# Replacements in a nanobody against a grass agglutinin domain

The nanobody covers a patch of strands and loops on an agglutinin domain-containing protein from the grass family, Poaceae. The surface combines an isoleucine and two neighboring aromatic residues with polar and charged side chains. All structures and changes in binding described here are predictions, and none has been measured.

Target sequence: DVSEQKQLPTYLAFKGDNGQFLGAKIVEGYNYLEYSQTDIGDPSVLHKIFANKDGVVRIKSNYFDRFWRRSPNWIWADSSDTTHNNLDTLFKVTTGPDFIALQNLGNNNFCKRLTTEGKTSCLNAGIASITVEARMQCYEPVVS

Starting nanobody: EVQLVESGGGLVQAGGSLRLSCVASGITVGDDQLAWYRQPPGNERDWVATIINDKTYYADSVKGRFTVSRDNAKNTLYLQMNSLEPEDTATYYCWDPDDRIWGQGTLVTVSS

Predicted complex (target, then binder):
Amino acid sequence: DVSEQKQLPTYLAFKGDNGQFLGAKIVEGYNYLEYSQTDIGDPSVLHKIFANKDGVVRIKSNYFDRFWRRSPNWIWADSSDTTHNNLDTLFKVTTGPDFIALQNLGNNNFCKRLTTEGKTSCLNAGIASITVEARMQCYEPVVS
Amino acid sequence: EVQLVESGGGLVQAGGSLRLSCVASGITVGDDQLAWYRQPPGNERDWVATIINDKTYYADSVKGRFTVSRDNAKNTLYLQMNSLEPEDTATYYCWDPDDRIWGQGTLVTVSS
């Protein structure tokens, strides 16, 4: 559906290349986003999309009530900053045939699933191209 | 300005209990994300526990033994530590990630 590709739903869950949903998780005290949830109904996987311009969004973890932010390559859901000029909270959406990819405007890198430094399958804006780990499938969570 | 002041540390025997306090000023404890960290002697600072939106999270090493709570009337965050082990020996810090402010720390020593 072309109309769905041009306009993201207000609430989304994201599934990564490992088949798991991106959830809010405290890892070593920081507000990480980790591909580790199997249940779309888990409250940690709900994200709210705020459109700025054609293809540019801010994304809020509903669980933490905080915007996604680059720091410096990990994506943390720790920001309450609503200013228009904070590029670290802005993501450009690229749409593929059955996935999206998100490019952080602060460093122009795509967000990918990354396991390193004791972090397992966490979201990281560290790749210049849309590799398989950077591909996300979008799902609309059940809304009561 | 935001300030966090920890207290309640001391010397305790293994198996004992201790309650740490973090008194905040410049923020409202009930409205913020706050965390406990600890720094064992000669080691890096380790995350212990976090409270956000009335939900609590714990490091695996302390889960079931430590409990975070707060008293909004006193603007104070607590860490109740039970079944203490020598490995819990550390300086304990309160952390406010929204303001990026650490407290000065309170030393806990657990003797065998």

Numbering runs sequentially along each chain and follows no antibody scheme. At the start, the binder's CDR2 meets target Ile26, Tyr63 and Phe64, while its framework Trp47 rests against target Ile26, Glu28 and Gly29. Binder Gln33 hydrogen-bonds to target Asn31, and binder Asp98 forms a salt bridge with target Arg66.

Each mutant carries one replacement in the binder and is compared with the parent sequence, meaning the best design so far.

## N53I

N53I scores below the parent sequence. Binder Asn53, in CDR2, hydrogen-bonds to the backbone of target Tyr63, whereas the mutant has no reliable docking arrangement. Isoleucine cannot make that bond and also branches close to the backbone; either difference could matter.

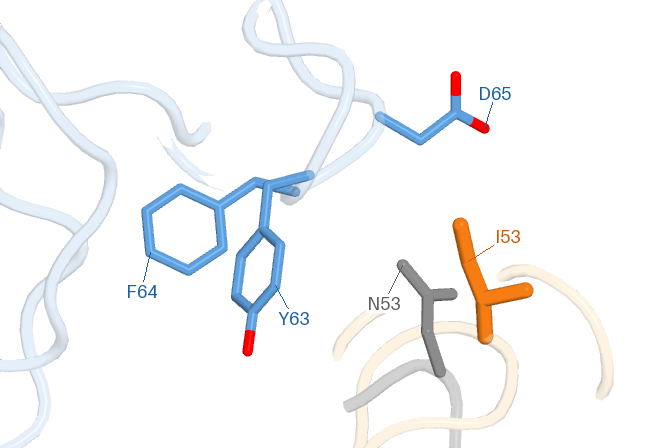
N53I near target Tyr63, Phe64 and Asp65, with the old side chain in gray, the new one in orange and target residues in blue. Here and below, any dashes link polar atoms that lie close in one sampled model; the discussion ignores those that don't recur across predictions.

## R100S

With R100S, the mutant scores below the parent sequence. Binder Arg100, in CDR3, sits close to target Arg69, another positive charge. Serine removes that apparent repulsion, yet the binder's placement becomes uncertain. The contacts do not explain the loss.

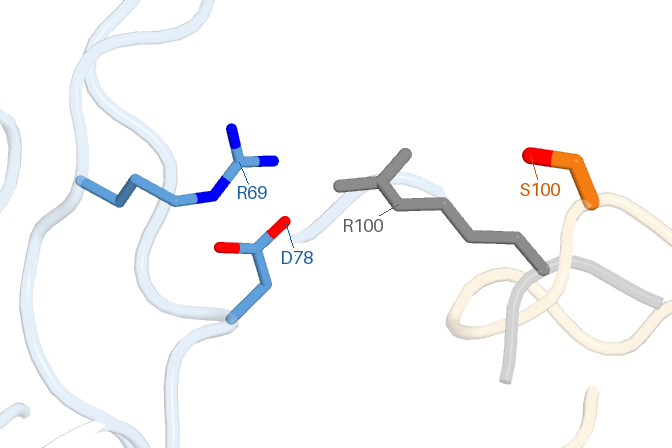
R100S near target Arg69 and Asp78.

## R100Y

R100Y scores about level with the parent sequence. Tyrosine also removes the charge near target Arg69, but finds no consistent partner on the target. Since neither neutral residue helps, the repulsion probably costs little, and Arg100 stays.

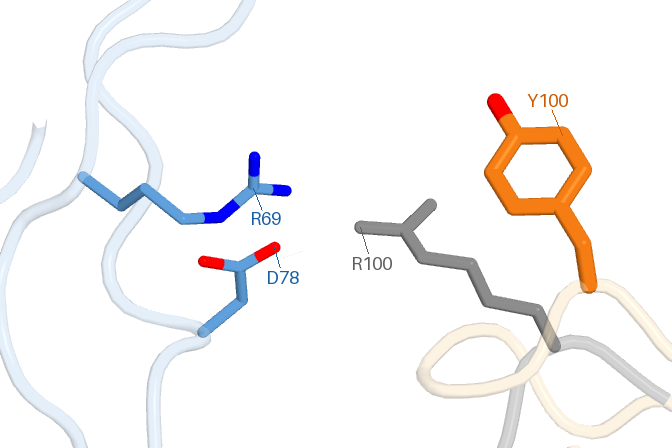
R100Y near target Arg69 and Asp78.

## Y57H

The Y57H mutant scores far above the parent sequence. In CDR2, binder Tyr57 lies against target Ile26 and Tyr63 and hydrogen-bonds to the latter. Histidine keeps both packing contacts without the bond. A ring lacking the projecting hydroxyl may sit more comfortably here, and His57 is carried forward.

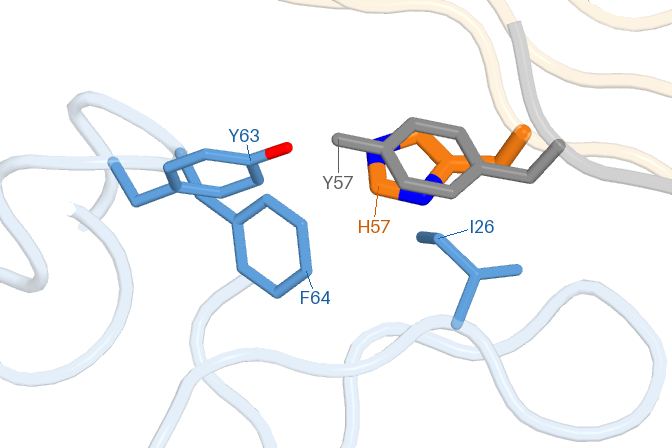
Y57H beside target Ile26, Tyr63 and Phe64.

## H57F

H57F scores above the parent sequence. Phenylalanine retains histidine's contacts with target Ile26 and Tyr63 and also reaches Phe64. A nonpolar ring plausibly suits these hydrophobic neighbors better than a polar imidazole does. Phe57 enters the parent sequence.

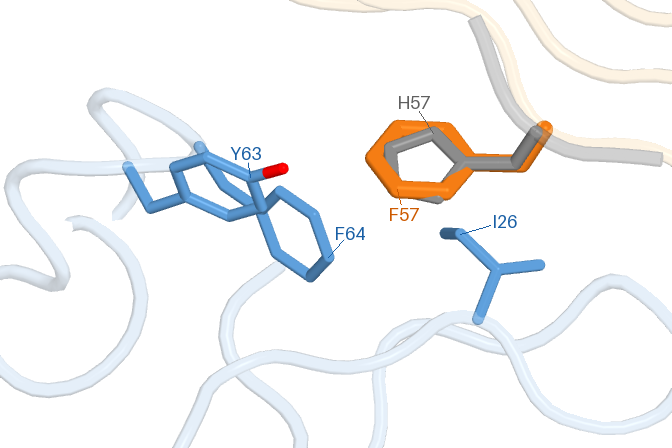
H57F beside target Ile26, Tyr63 and Phe64.

## I52F

I52F puts the mutant far below the parent sequence. Binder Ile52, in CDR2, leans on target Phe64, but with phenylalanine the complex cannot be modelled with confidence. Although two aromatic rings can pack well together, this space may be too tight for the larger side chain.

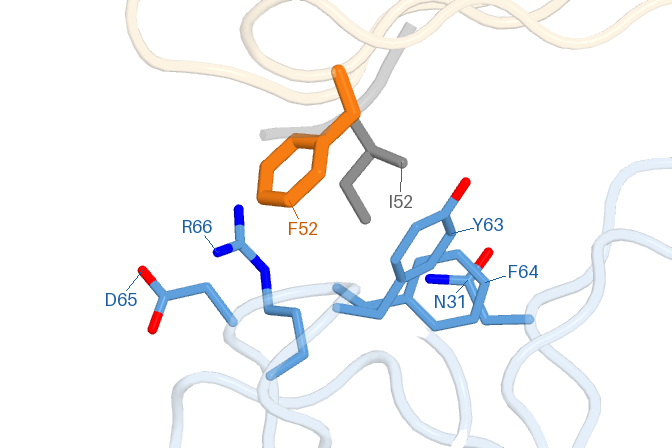
I52F among target Asn31, Tyr63, Phe64 and Arg66.

## T50V

T50V scores below the parent sequence. Binder Thr50, in CDR2, only grazes target Ile26, while the similarly sized valine packs against it. The added contact does not account for the decline. Threonine's hydroxyl may serve a purpose that these contacts do not reveal.

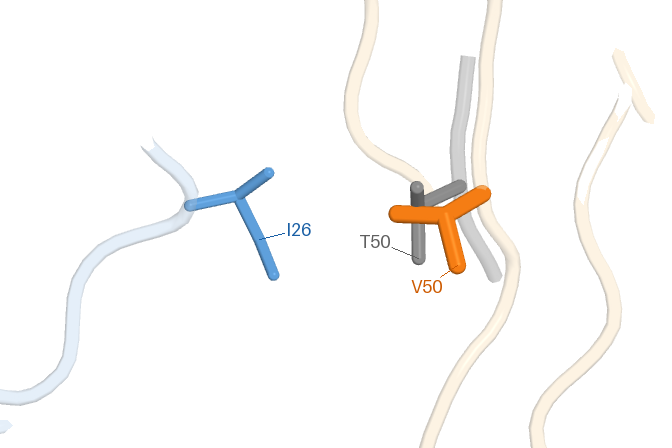
T50V next to target Ile26.

## Q33E

For Q33E, the mutant scores far below the parent sequence. Binder Gln33, in CDR1, hydrogen-bonds to target Asn31, and the mutant has no dependable position on the target. Glutamate keeps the shape but trades an amide donor for a negative charge, suggesting that this site prefers a neutral hydrogen-bonding partner.

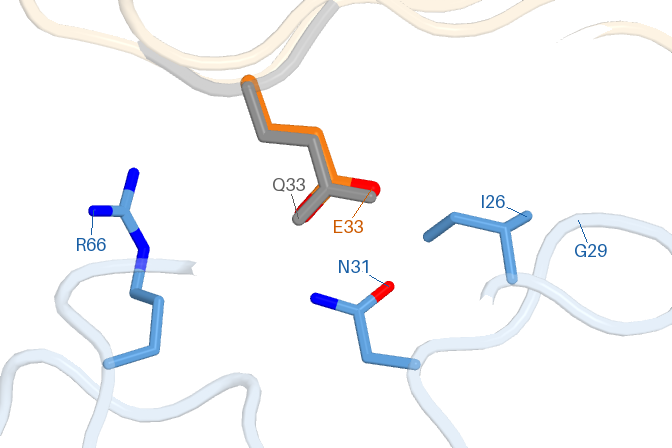
Q33E near target Ile26, Gly29, Asn31 and Arg66, with the mutant superimposed on the parent's pose.

## N53L

N53L scores roughly even with the parent sequence. Binder Asn53 now touches target Phe64 as well as bonding to the Tyr63 backbone; leucine keeps only the Phe64 contact. The bond therefore seems dispensable in this setting. Leucine's shape resembles asparagine's more than isoleucine's does, though N53I was tried in a different parent. Asn53 is retained.

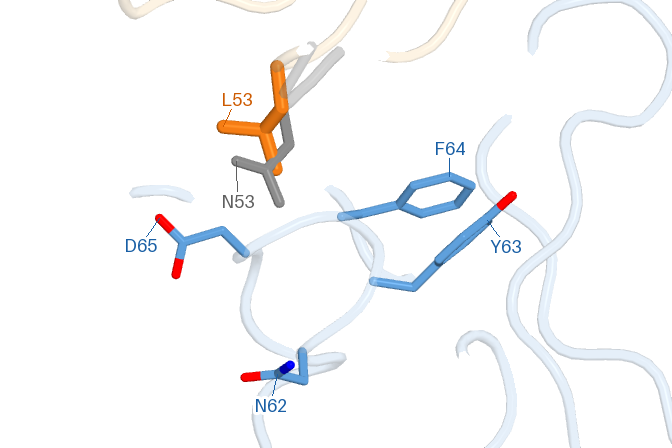
N53L near target Asn62, Tyr63, Phe64 and Asp65.

## T50Y

The T50Y mutant scores far below the parent sequence. Threonine's glancing contact with target Ile26 gives way to an uncertain binding arrangement. Tyrosine's bulk may crowd the interface, although size cannot explain the smaller loss with valine.

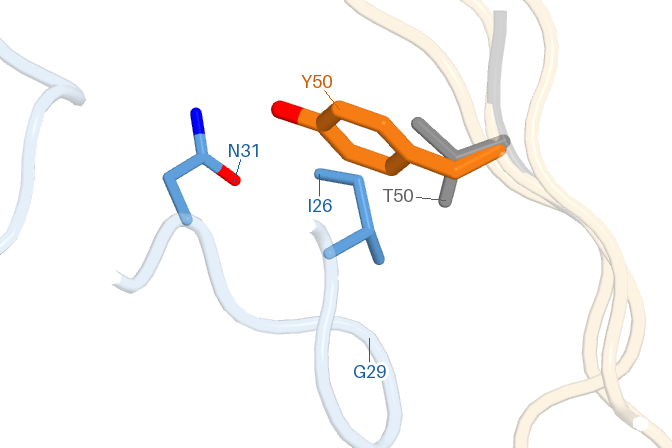
T50Y near target Ile26, Gly29 and Asn31, with the mutant superimposed on the parent's pose.

## D31L

D31L scores far below the parent sequence. Binder Asp31, in CDR1, merely brushes target Arg66, and leucine makes no lasting target contact. Elsewhere, binder Asn53 loses both its bond to the Tyr63 backbone and its contact with Phe64. Aspartate may help position the binder, perhaps through loop shape or attraction to Arg66.

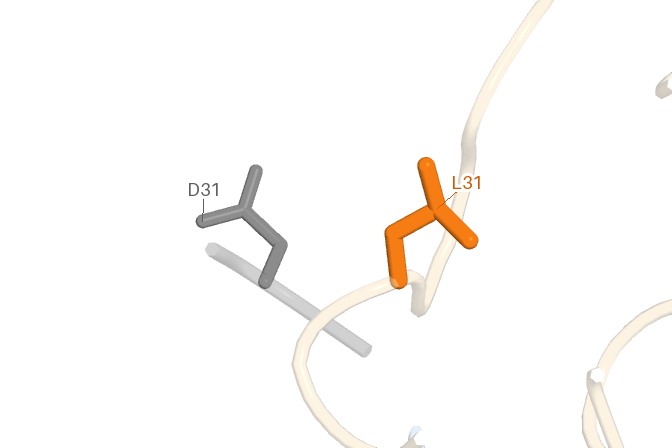
D31L with the old binder superimposed on the new pose and no target residue close enough to draw.

## I52V

With I52V, the mutant scores above the parent sequence. Valine preserves isoleucine's contact with target Phe64 using one carbon fewer. No new partner appears, but taken with I52F, the result suggests a snug space that favors a compact side chain. Val52 is carried forward.

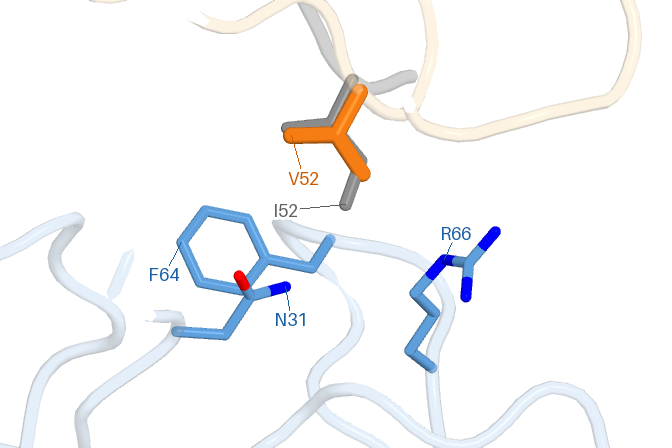
I52V near target Asn31, Phe64 and Arg66.

## D99E

D99E scores much the same as the parent sequence. Neither aspartate nor the longer glutamate at this CDR3 position engages the target consistently, and the charge is unchanged. Asp99 stays.

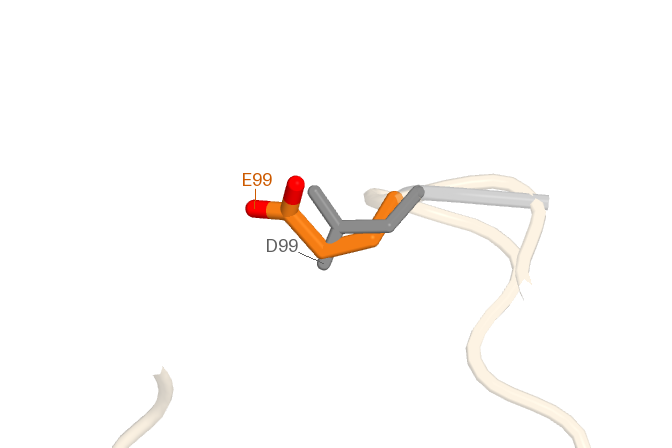
D99E, with no target residue close enough to draw.

## T28D

The T28D mutant scores on a par with the parent sequence. Binder Thr28, in CDR1, has no persistent target contact, and aspartate gains none. The added charge apparently matters little here, and Thr28 remains.

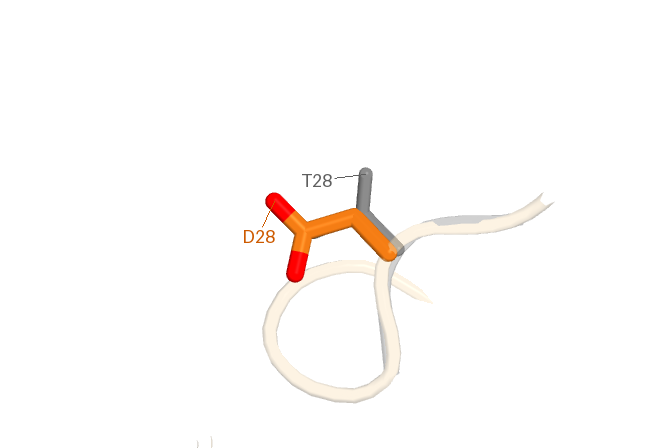
T28D, with no target residue close enough to draw.

## F57L

F57L scores far below the parent sequence. Binder Phe57 spans target Ile26, Tyr63 and Phe64, whereas the leucine mutant yields no trustworthy complex. Hydrophobicity alone seems insufficient; the patch probably favors the flat face of a ring.

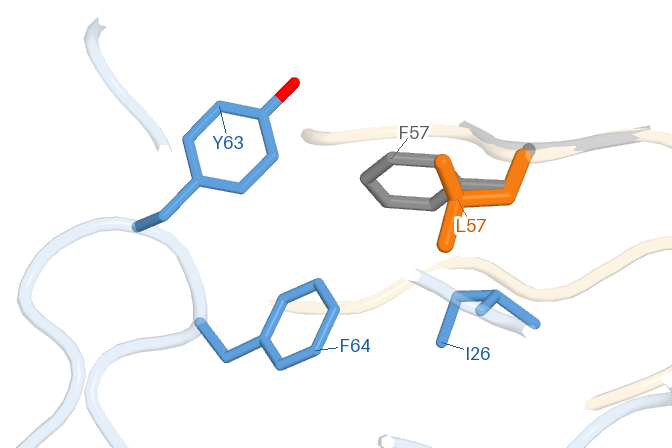
F57L beside target Ile26, Tyr63 and Phe64, with the mutant superimposed on the parent's pose.

## F57Y

With F57Y, the mutant scores far below the parent sequence. Restoring tyrosine replaces phenylalanine's packing against target Ile26, Tyr63 and Phe64 with an uncertain placement. The two differ only by a hydroxyl, which may be too bulky or too costly to bury. This agrees with Y57H, even though that hydroxyl-bearing residue makes a hydrogen bond in the starting design.

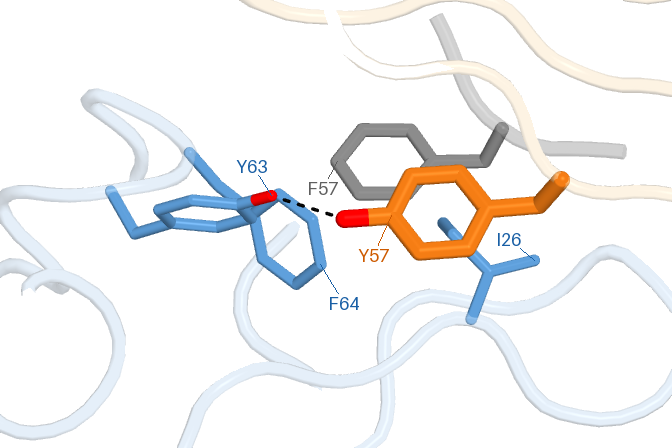
F57Y beside target Ile26, Tyr63 and Phe64.

## The final design

The best design is I52V+Y57F, reaching Phe57 by way of histidine. It scores far above the starting nanobody, and its interface is predicted with confidence.

Final nanobody: EVQLVESGGGLVQAGGSLRLSCVASGITVGDDQLAWYRQPPGNERDWVATIVNDKTFYADSVKGRFTVSRDNAKNTLYLQMNSLEPEDTATYYCWDPDDRIWGQGTLVTVSS

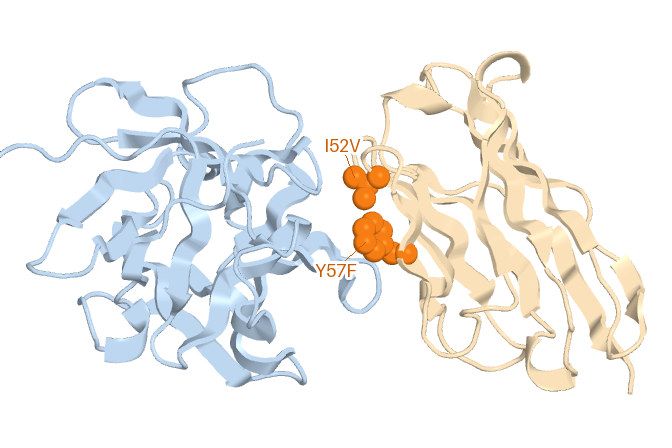
The whole final complex, with the target in pale blue, the binder in pale orange and side chains that differ from the start as orange spheres.

## What this target wants from a binder

The predictions favor close CDR2 packing against target Ile26, Tyr63 and Phe64. Binder position 57 does best with phenylalanine, an aromatic ring without a hydroxyl, and position 52 with a compact valine against Phe64. Binder Asn53 and Lys55 both bond to the Tyr63 backbone, with Asn53 also touching Phe64 and Asp65, though leucine is tolerated at 53.

Around this core, the models favor a neutral amide at binder position 33 facing target Asn31, along with Thr50 and Asp31 despite their light contacts. Binder Trp47, against target Ile26, Glu28 and Gly29, and the salt bridge from binder Asp98 to target Arg66 complete the interface, but neither is tested by replacement.

The largest predicted losses argue against bulky rings at binder positions 50 and 52, leucine or tyrosine at 57, glutamate at 33 and leucine at 31. Valine at 50, isoleucine at 53 and serine at 100 are also disfavored. Here, an extra contact or the removal of a like charge does not by itself improve predicted binding.